Biochemist: The target is a TrpR-like protein of the YerC/YecD family, from Eubacteriales, possibly just one domain of it. The binder is an antibody Fv, numbered sequentially along each chain.

Target: MTKQPDERKALLFSAVLSLKTPEECENFFCDLCTKTELREMTKRLWAAKLILEGKKYSEIVEETGLSTATITRVNGSLRDGSEGYMTVLSRILKNTEEGK

Starting design: VH: QVQLQQPGAELVKPGASVKLSCKASGYVSRVDQFHWVKQRPGRGLEWIGRIWYFNGKAAYNEKFKSKATLQVDKPSSTAYMQLSSLTSEDSAVYYCARLVTYEGSLVMYWGQGTTLTVSS VL: QAVVTQESALTTSPGETVTLTCRSSTGAITEGDLVNWVQEKPDHLFTGLIGGTSIRVPGVPARFSGSLIGDKAALTITGGQTEDEAIYFCALLLDKSIVFGGGTKLTVL

Where is the site?

Structural biologist: It spans helical residues, including I51, L52, L78, R79, M86, S90 and R91, and loop residues such as D80, G81, E83 and N95. All structures and effects here are model predictions, untested by experiment. Each trial is compared with the parent, the best design so far.

Biochemist: Trial 1 is VH N55S+G104N. In CDR-H2, N55 hydrogen-bonds to the target's L78 backbone and lies against R79; G104 in CDR-H3 grazes R91. What happens to binding?

Structural biologist: Predicted binding is enhanced, making this the parent. S55 keeps the R79 contact without the hydrogen bond, and N104 brushes R91 and I92. VH K57 gains a salt bridge to target D80, which may help, though neither substitution can be credited alone.

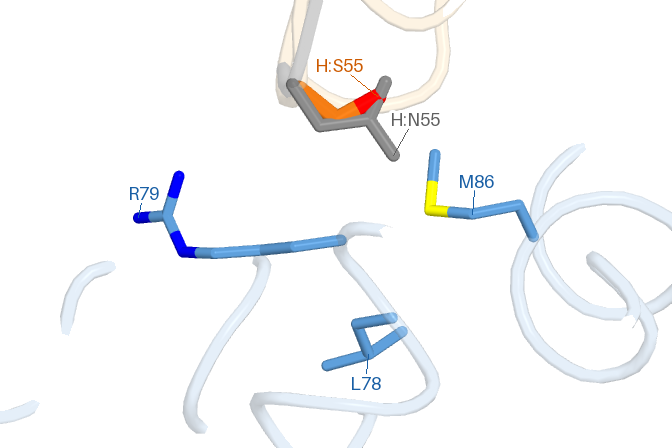
VH N55S near target L78, R79 and M86, with the old side chain gray, the new one orange and target residues blue. Throughout, dashed lines are the polar contacts of just the one model drawn; a bond that most other predictions lack is treated as absent in the text.

Biochemist: Trial 2 is VH V31F+L106W. V31 in CDR-H1 touches target L52 and S90, and L106 in CDR-H3 rests on R91. Does this improve binding?

Structural biologist: No, it is predicted to be far worse. No reliable pose emerges. Both replacements are bulkier, so crowding is plausible at either position.

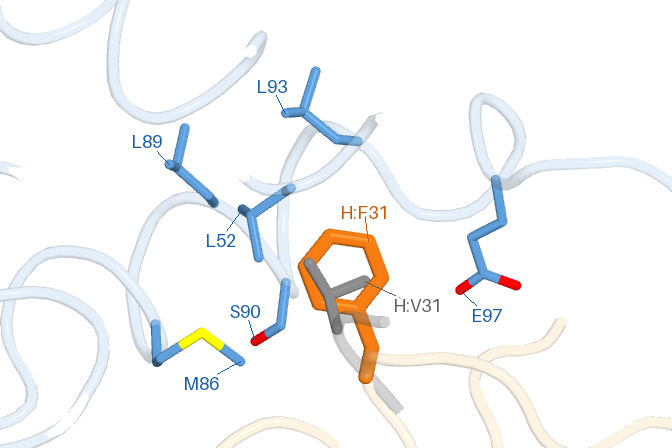
VH V31F with target L52, L89 and S90.

Biochemist: Trial 3 is VH W52Y+L106I. W52 in CDR-H2 hydrogen-bonds to target E83 and covers M86, T87 and S90; L106 meets R91. Gain, loss or no change?

Structural biologist: A large predicted loss. The complex cannot be modelled confidently. Tyrosine may cover less of the helix, or isoleucine's branching may fit poorly.

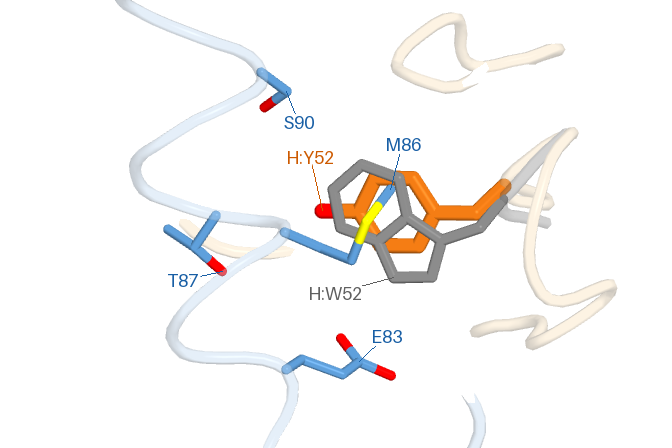
VH W52Y with target E83, M86, T87 and S90.

Biochemist: Trial 4 is VH Y27K+L106W. Y27 in CDR-H1 lies along target T96 and E97, and L106 against R91. Summarise the consequence for binding.

Structural biologist: Greatly reduced binding is predicted, with no dependable pose. L106W is shared with trial 2, which makes it a suspect, but it is not isolated.

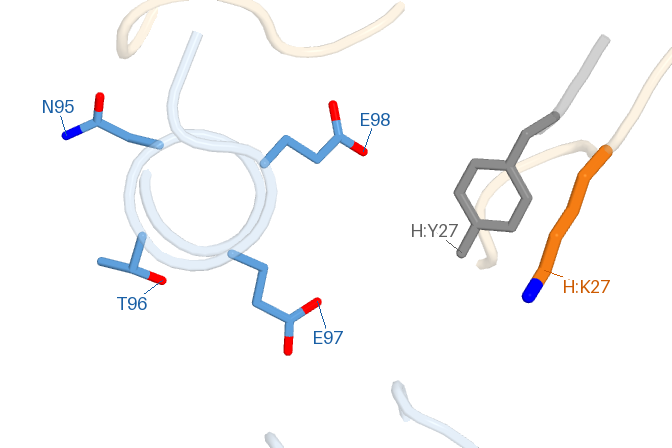
VH Y27K near target T96 and E97.

Biochemist: Trial 5 is VH Y102Q, at a CDR-H3 position with no steady target contact. Does it improve binding?

Structural biologist: Yes, in the prediction, and it becomes the parent. Glutamine makes no lasting contact either, so the contacts don't explain the gain.

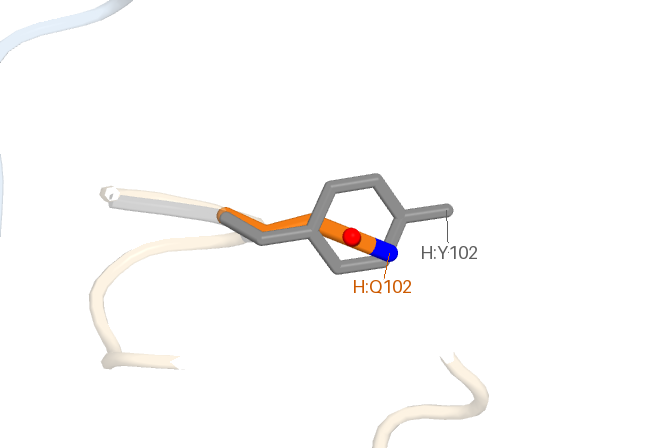
VH Y102Q, with no target residue close enough to draw.

Biochemist: Trial 6 is VH S55T+N104Y. S55 touches target R79, while N104 skims R91 and I92. Gain, loss or no change?

Structural biologist: A predicted loss. T55 adds contact with M86 and Y104 settles against I92. However, VH K57 loses its salt bridge and backbone hydrogen bond to D80, and VL K96 loses its salt bridge to E83. Those polar links may outweigh the added packing.

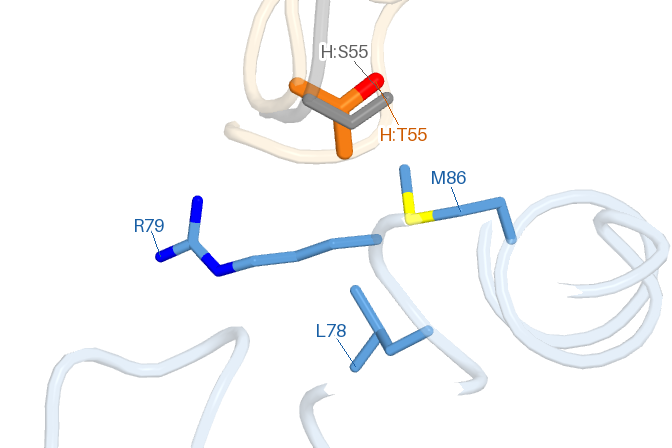
VH S55T with target L78, R79 and M86.

Biochemist: Trial 7 is VH V31N + VL K96M. V31 contacts target L52 and S90; K96 in CDR-L3 pairs with E83. How does binding respond?

Structural biologist: It is predicted to fall sharply, and the pose is uncertain. Asparagine puts a polar group beside a leucine, and methionine cannot form a salt bridge. Either could be responsible.

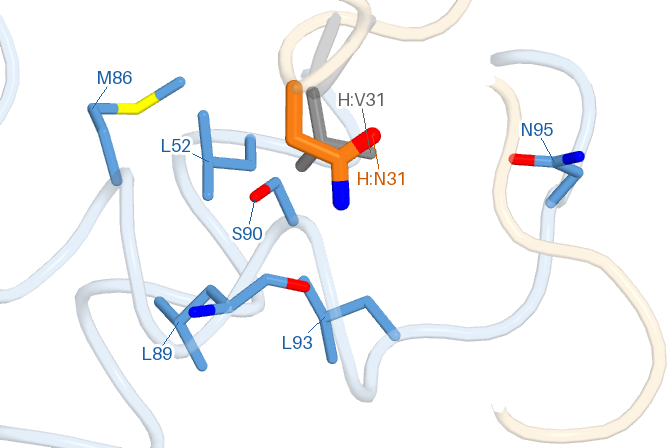
VH V31N near target L52 and S90, with the variant laid onto the parent's pose.

Biochemist: Trial 8 is VL I98T, in CDR-L3, where isoleucine has no stable target contact. Is that an improvement?

Structural biologist: No, modelled binding gets worse. Threonine also stays off the target, yet VL K96 loses its bridge to E83 and VH K57 its hydrogen bond to the D80 backbone. I98 may help position the neighbouring loops.

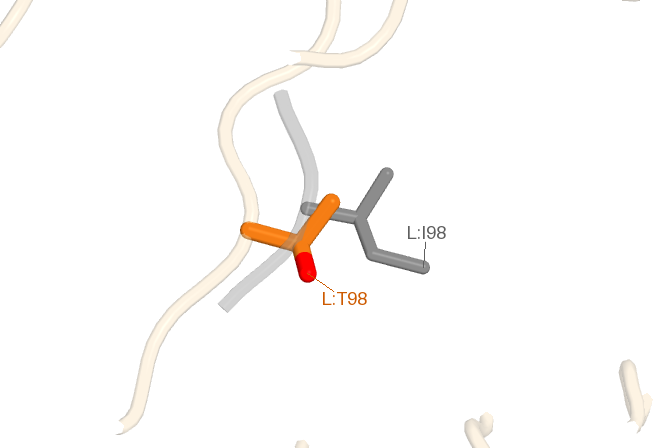
VL I98T, with no target residue near enough to show.

Biochemist: Trial 9 is VH F54Y. This CDR-H2 phenylalanine nestles among target I51, L52, L78, R79 and M86. Gain, loss or no change?

Structural biologist: A computed loss. Tyrosine hydrogen-bonds to N75 but gives up L78 and M86. VH K57's links to D80 and VL K96's bridge to E83 also disappear. Accommodating the hydroxyl probably shifts the ring in this largely hydrophobic pocket.

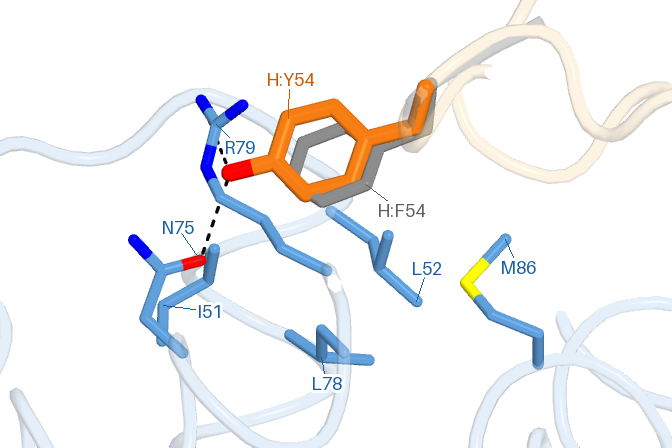
VH F54Y among target I51, L52, N75, L78, R79 and M86.

Biochemist: Trial 10 is VH W52R alone, replacing the tryptophan that bonds to target E83 and covers M86, T87 and S90. What is the consequence?

Structural biologist: Much weaker predicted binding. Arginine forms a salt bridge with E83 and still reaches M86, but leaves T87 and S90, while VH F54 loses M86. A charge pair apparently cannot replace the broad indole surface.

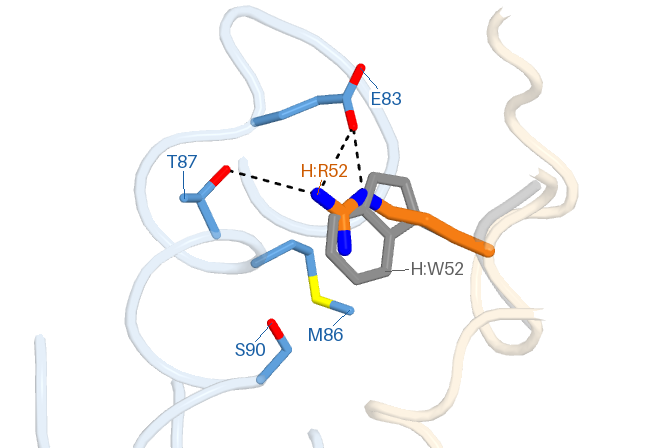
VH W52R with target E83, M86, T87 and S90.

Biochemist: Trial 11 is VH F54N, again at the ring surrounded by target I51, L52, L78, R79 and M86. Does it help binding?

Structural biologist: No, the prediction is far worse, without a trustworthy pose. Asparagine is small and polar; taken with F54Y, this suggests the pocket prefers a large, wholly nonpolar side chain.

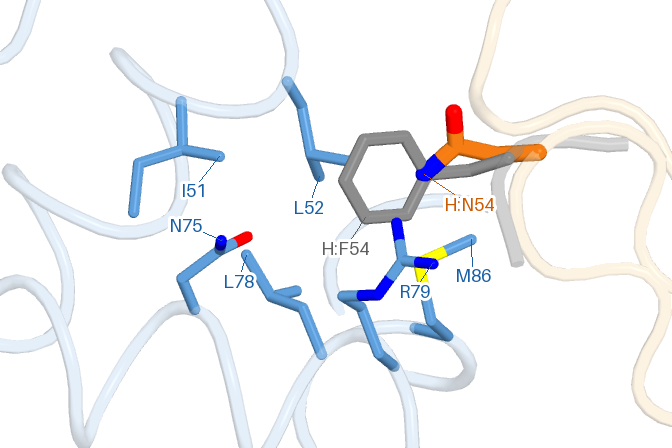
VH F54N among target I51, L52, L78, R79 and M86.

Biochemist: Trial 12 is VH S55D + VL K96R. S55 lies against target R79, and K96 bridges to E83. Gain, loss or no change?

Structural biologist: A large predicted loss, with the placement unresolved. Aspartate might complement R79, but it also brings negative charge near D80, and arginine keeps lysine's charge in a different shape. The cause remains open.

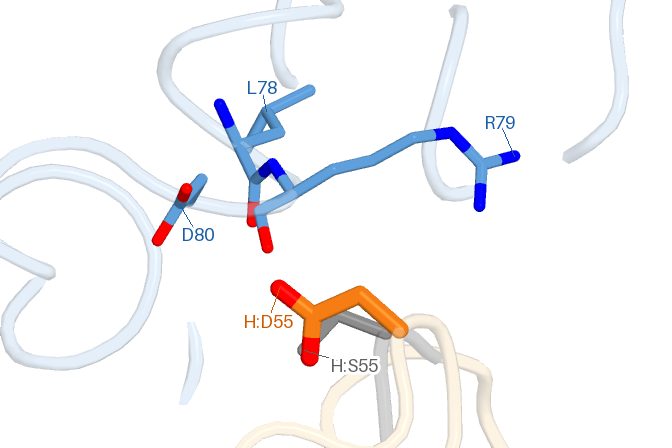
VH S55D near target L78, R79 and D80, with the variant laid onto the parent's pose.

Biochemist: Trial 13 is VH S55N + VL T53I. S55 touches target R79; T53 in CDR-L2 has no consistent contact. Summarise the effect.

Structural biologist: Reduced binding is predicted. Asparagine restores the hydrogen bond to the L78 backbone, and VL I53 stays off the target. But VH K57's hydrogen bond to D80 and VL K96's bridge to E83 are lost, which may cost more than the restored bond repays.

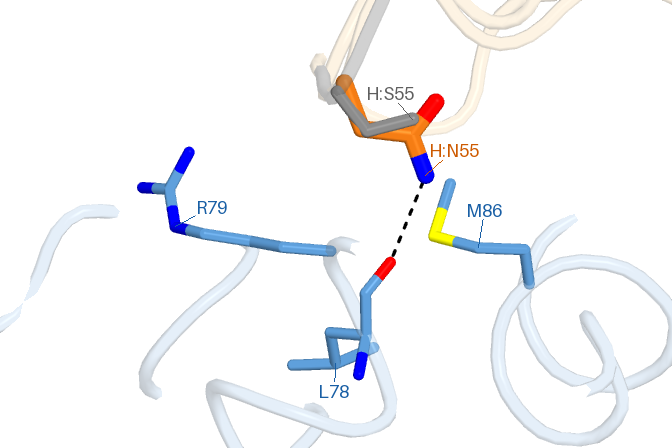
VH S55N with target L78, R79 and M86.

Biochemist: Trial 14 is VH V31S+N104W. V31 meets target L52 and S90, and N104 only brushes R91 and I92. Does binding improve?

Structural biologist: No, it is computed to be far worse, and no convincing pose forms. Serine offers less nonpolar surface, while tryptophan could crowd CDR-H3; their effects cannot be separated.

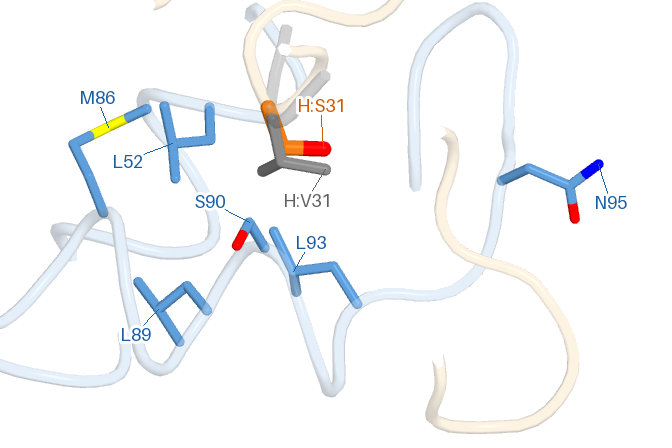
VH V31S near target L52, L89 and S90.

Biochemist: Trial 15 is VH D32T+R50Y. D32 in CDR-H1 grazes target N95, and R50 in CDR-H2 forms a salt bridge with E83. Gain, loss or no change?

Structural biologist: A large modelled loss, with no reliable pose. Removing the positive charge facing E83 is a plausible cause, though D32T may contribute.

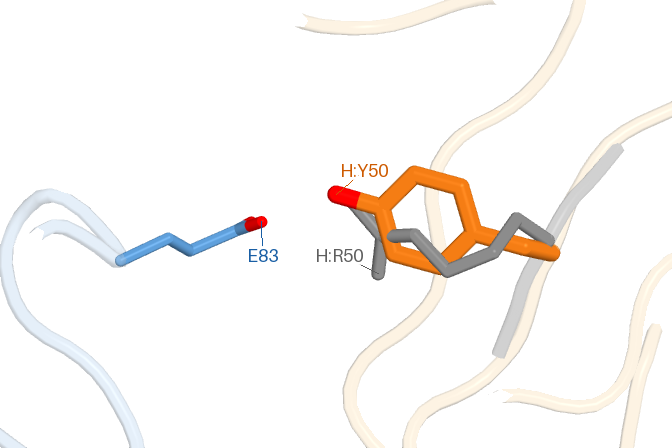
VH R50Y beside target E83, with the variant laid onto the parent's pose.

Biochemist: Trial 16 is VH R30N+T101G. R30 in CDR-H1 hydrogen-bonds to the target's I51 backbone and touches L52. T101 in CDR-H3 hydrogen-bonds to the S90 and L93 backbones and contacts the stretch from S90 to L93. What follows for binding?

Structural biologist: Greatly enhanced binding is predicted, and this becomes the parent. N30 touches L52 and hydrogen-bonds to its backbone. G101 only skims S90 and R91, and VH S105 loses its backbone bond to R91. Meanwhile VH V31 reaches L89, and framework VH K74 no longer sits near the like charge of R79. Smaller residues may let the Fv seat better, but neither substitution is tested alone.

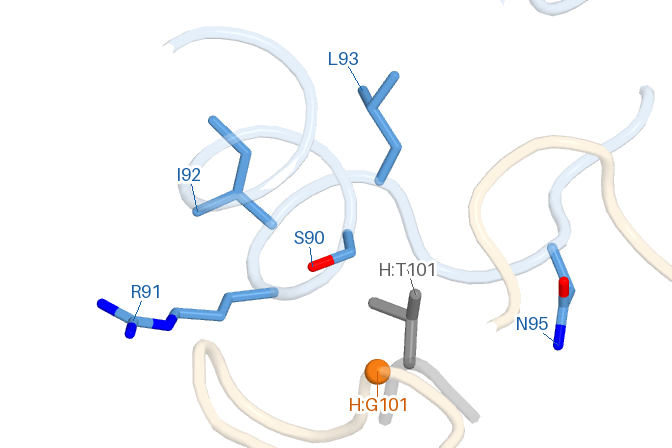
VH T101G beside target S90, R91, I92 and L93.

Biochemist: Trial 17 is VH V31I. Valine now contacts target L52, L89 and S90. Does isoleucine improve binding?

Structural biologist: No, it is predicted to be roughly neutral, so the parent stays. Isoleucine keeps S90 but trades L52 and L89 for L93 and N95, and VL K96 makes added contact with E83. The exchanges seem to balance.

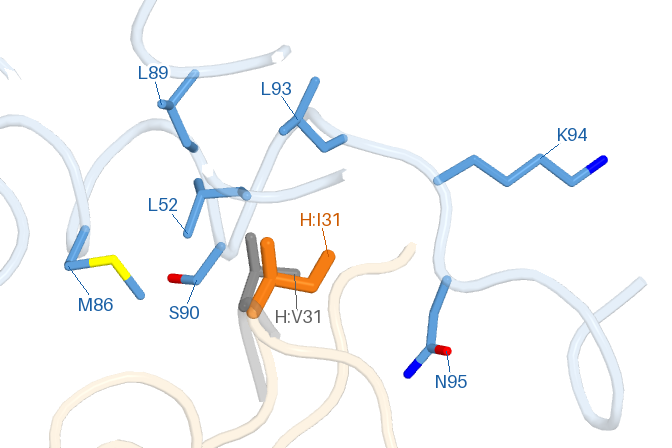
VH V31I among target L52, L89, S90, L93 and N95.

Biochemist: Trial 18 is VH R50H+N104E. R50 pairs with target E83, and N104 lightly touches R91 and I92. Gain, loss or no change?

Structural biologist: A large predicted loss, leaving the pose in doubt. Histidine is shorter and mostly uncharged, so it probably cannot sustain the salt bridge. Glutamate near R91 does not rescue the design and may itself do harm.

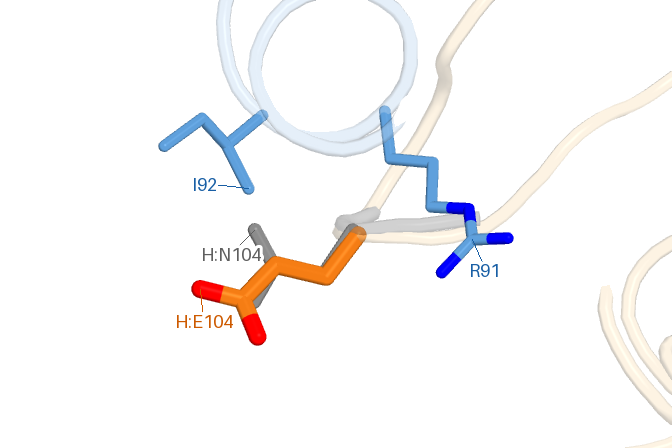
VH N104E near target R91 and I92, with the variant laid onto the parent's pose.

Biochemist: Which design is best overall?

Structural biologist: The one from trial 16, carrying VH R30N+N55S+T101G+Y102Q+G104N. Its interface is confidently modelled, and its predicted binding is far better than the starting design's.

Final design: VH: QVQLQQPGAELVKPGASVKLSCKASGYVSNVDQFHWVKQRPGRGLEWIGRIWYFSGKAAYNEKFKSKATLQVDKPSSTAYMQLSSLTSEDSAVYYCARLVGQENSLVMYWGQGTTLTVSS VL: QAVVTQESALTTSPGETVTLTCRSSTGAITEGDLVNWVQEKPDHLFTGLIGGTSIRVPGVPARFSGSLIGDKAALTITGGQTEDEAIYFCALLLDKSIVFGGGTKLTVL

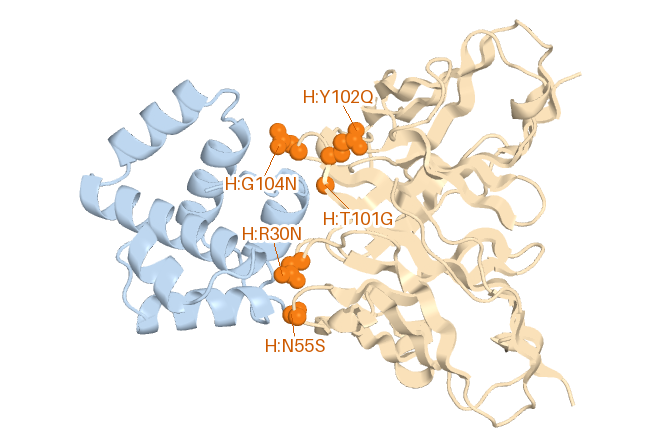
The whole final complex, with the target pale blue, the binder pale orange and side chains that differ from the start as orange spheres.

Biochemist: So what does this target want from a binder?

Structural biologist: The predictions favor an aromatic core in CDR-H2: VH F54 in the pocket of I51, L52, L78, R79 and M86, and VH W52 across M86, T87 and S90, hydrogen-bonded to E83. Beside it they favor positive charges, with VH R50, VH K57 and VL K96 pairing with E83, and K57 also with D80.

Around that core, they favor modest side chains: valine or isoleucine at VH 31, serine at VH 55, and asparagine at VH 30 together with glycine at VH 101. Leucines at VH 106 and VL 34 cover R91. Away from the target, they prefer VH Q102 and VL I98.

They argue against polar replacements at VH 54 and arginine at VH 52. Less certainly, because the substitutions come in pairs, they disfavor removing the charges facing E83 or adding large rings at VH 31, 104 or 106. Above all, a new hydrogen bond or salt bridge is not predicted to pay when it displaces the core packing or the links to D80 and E83.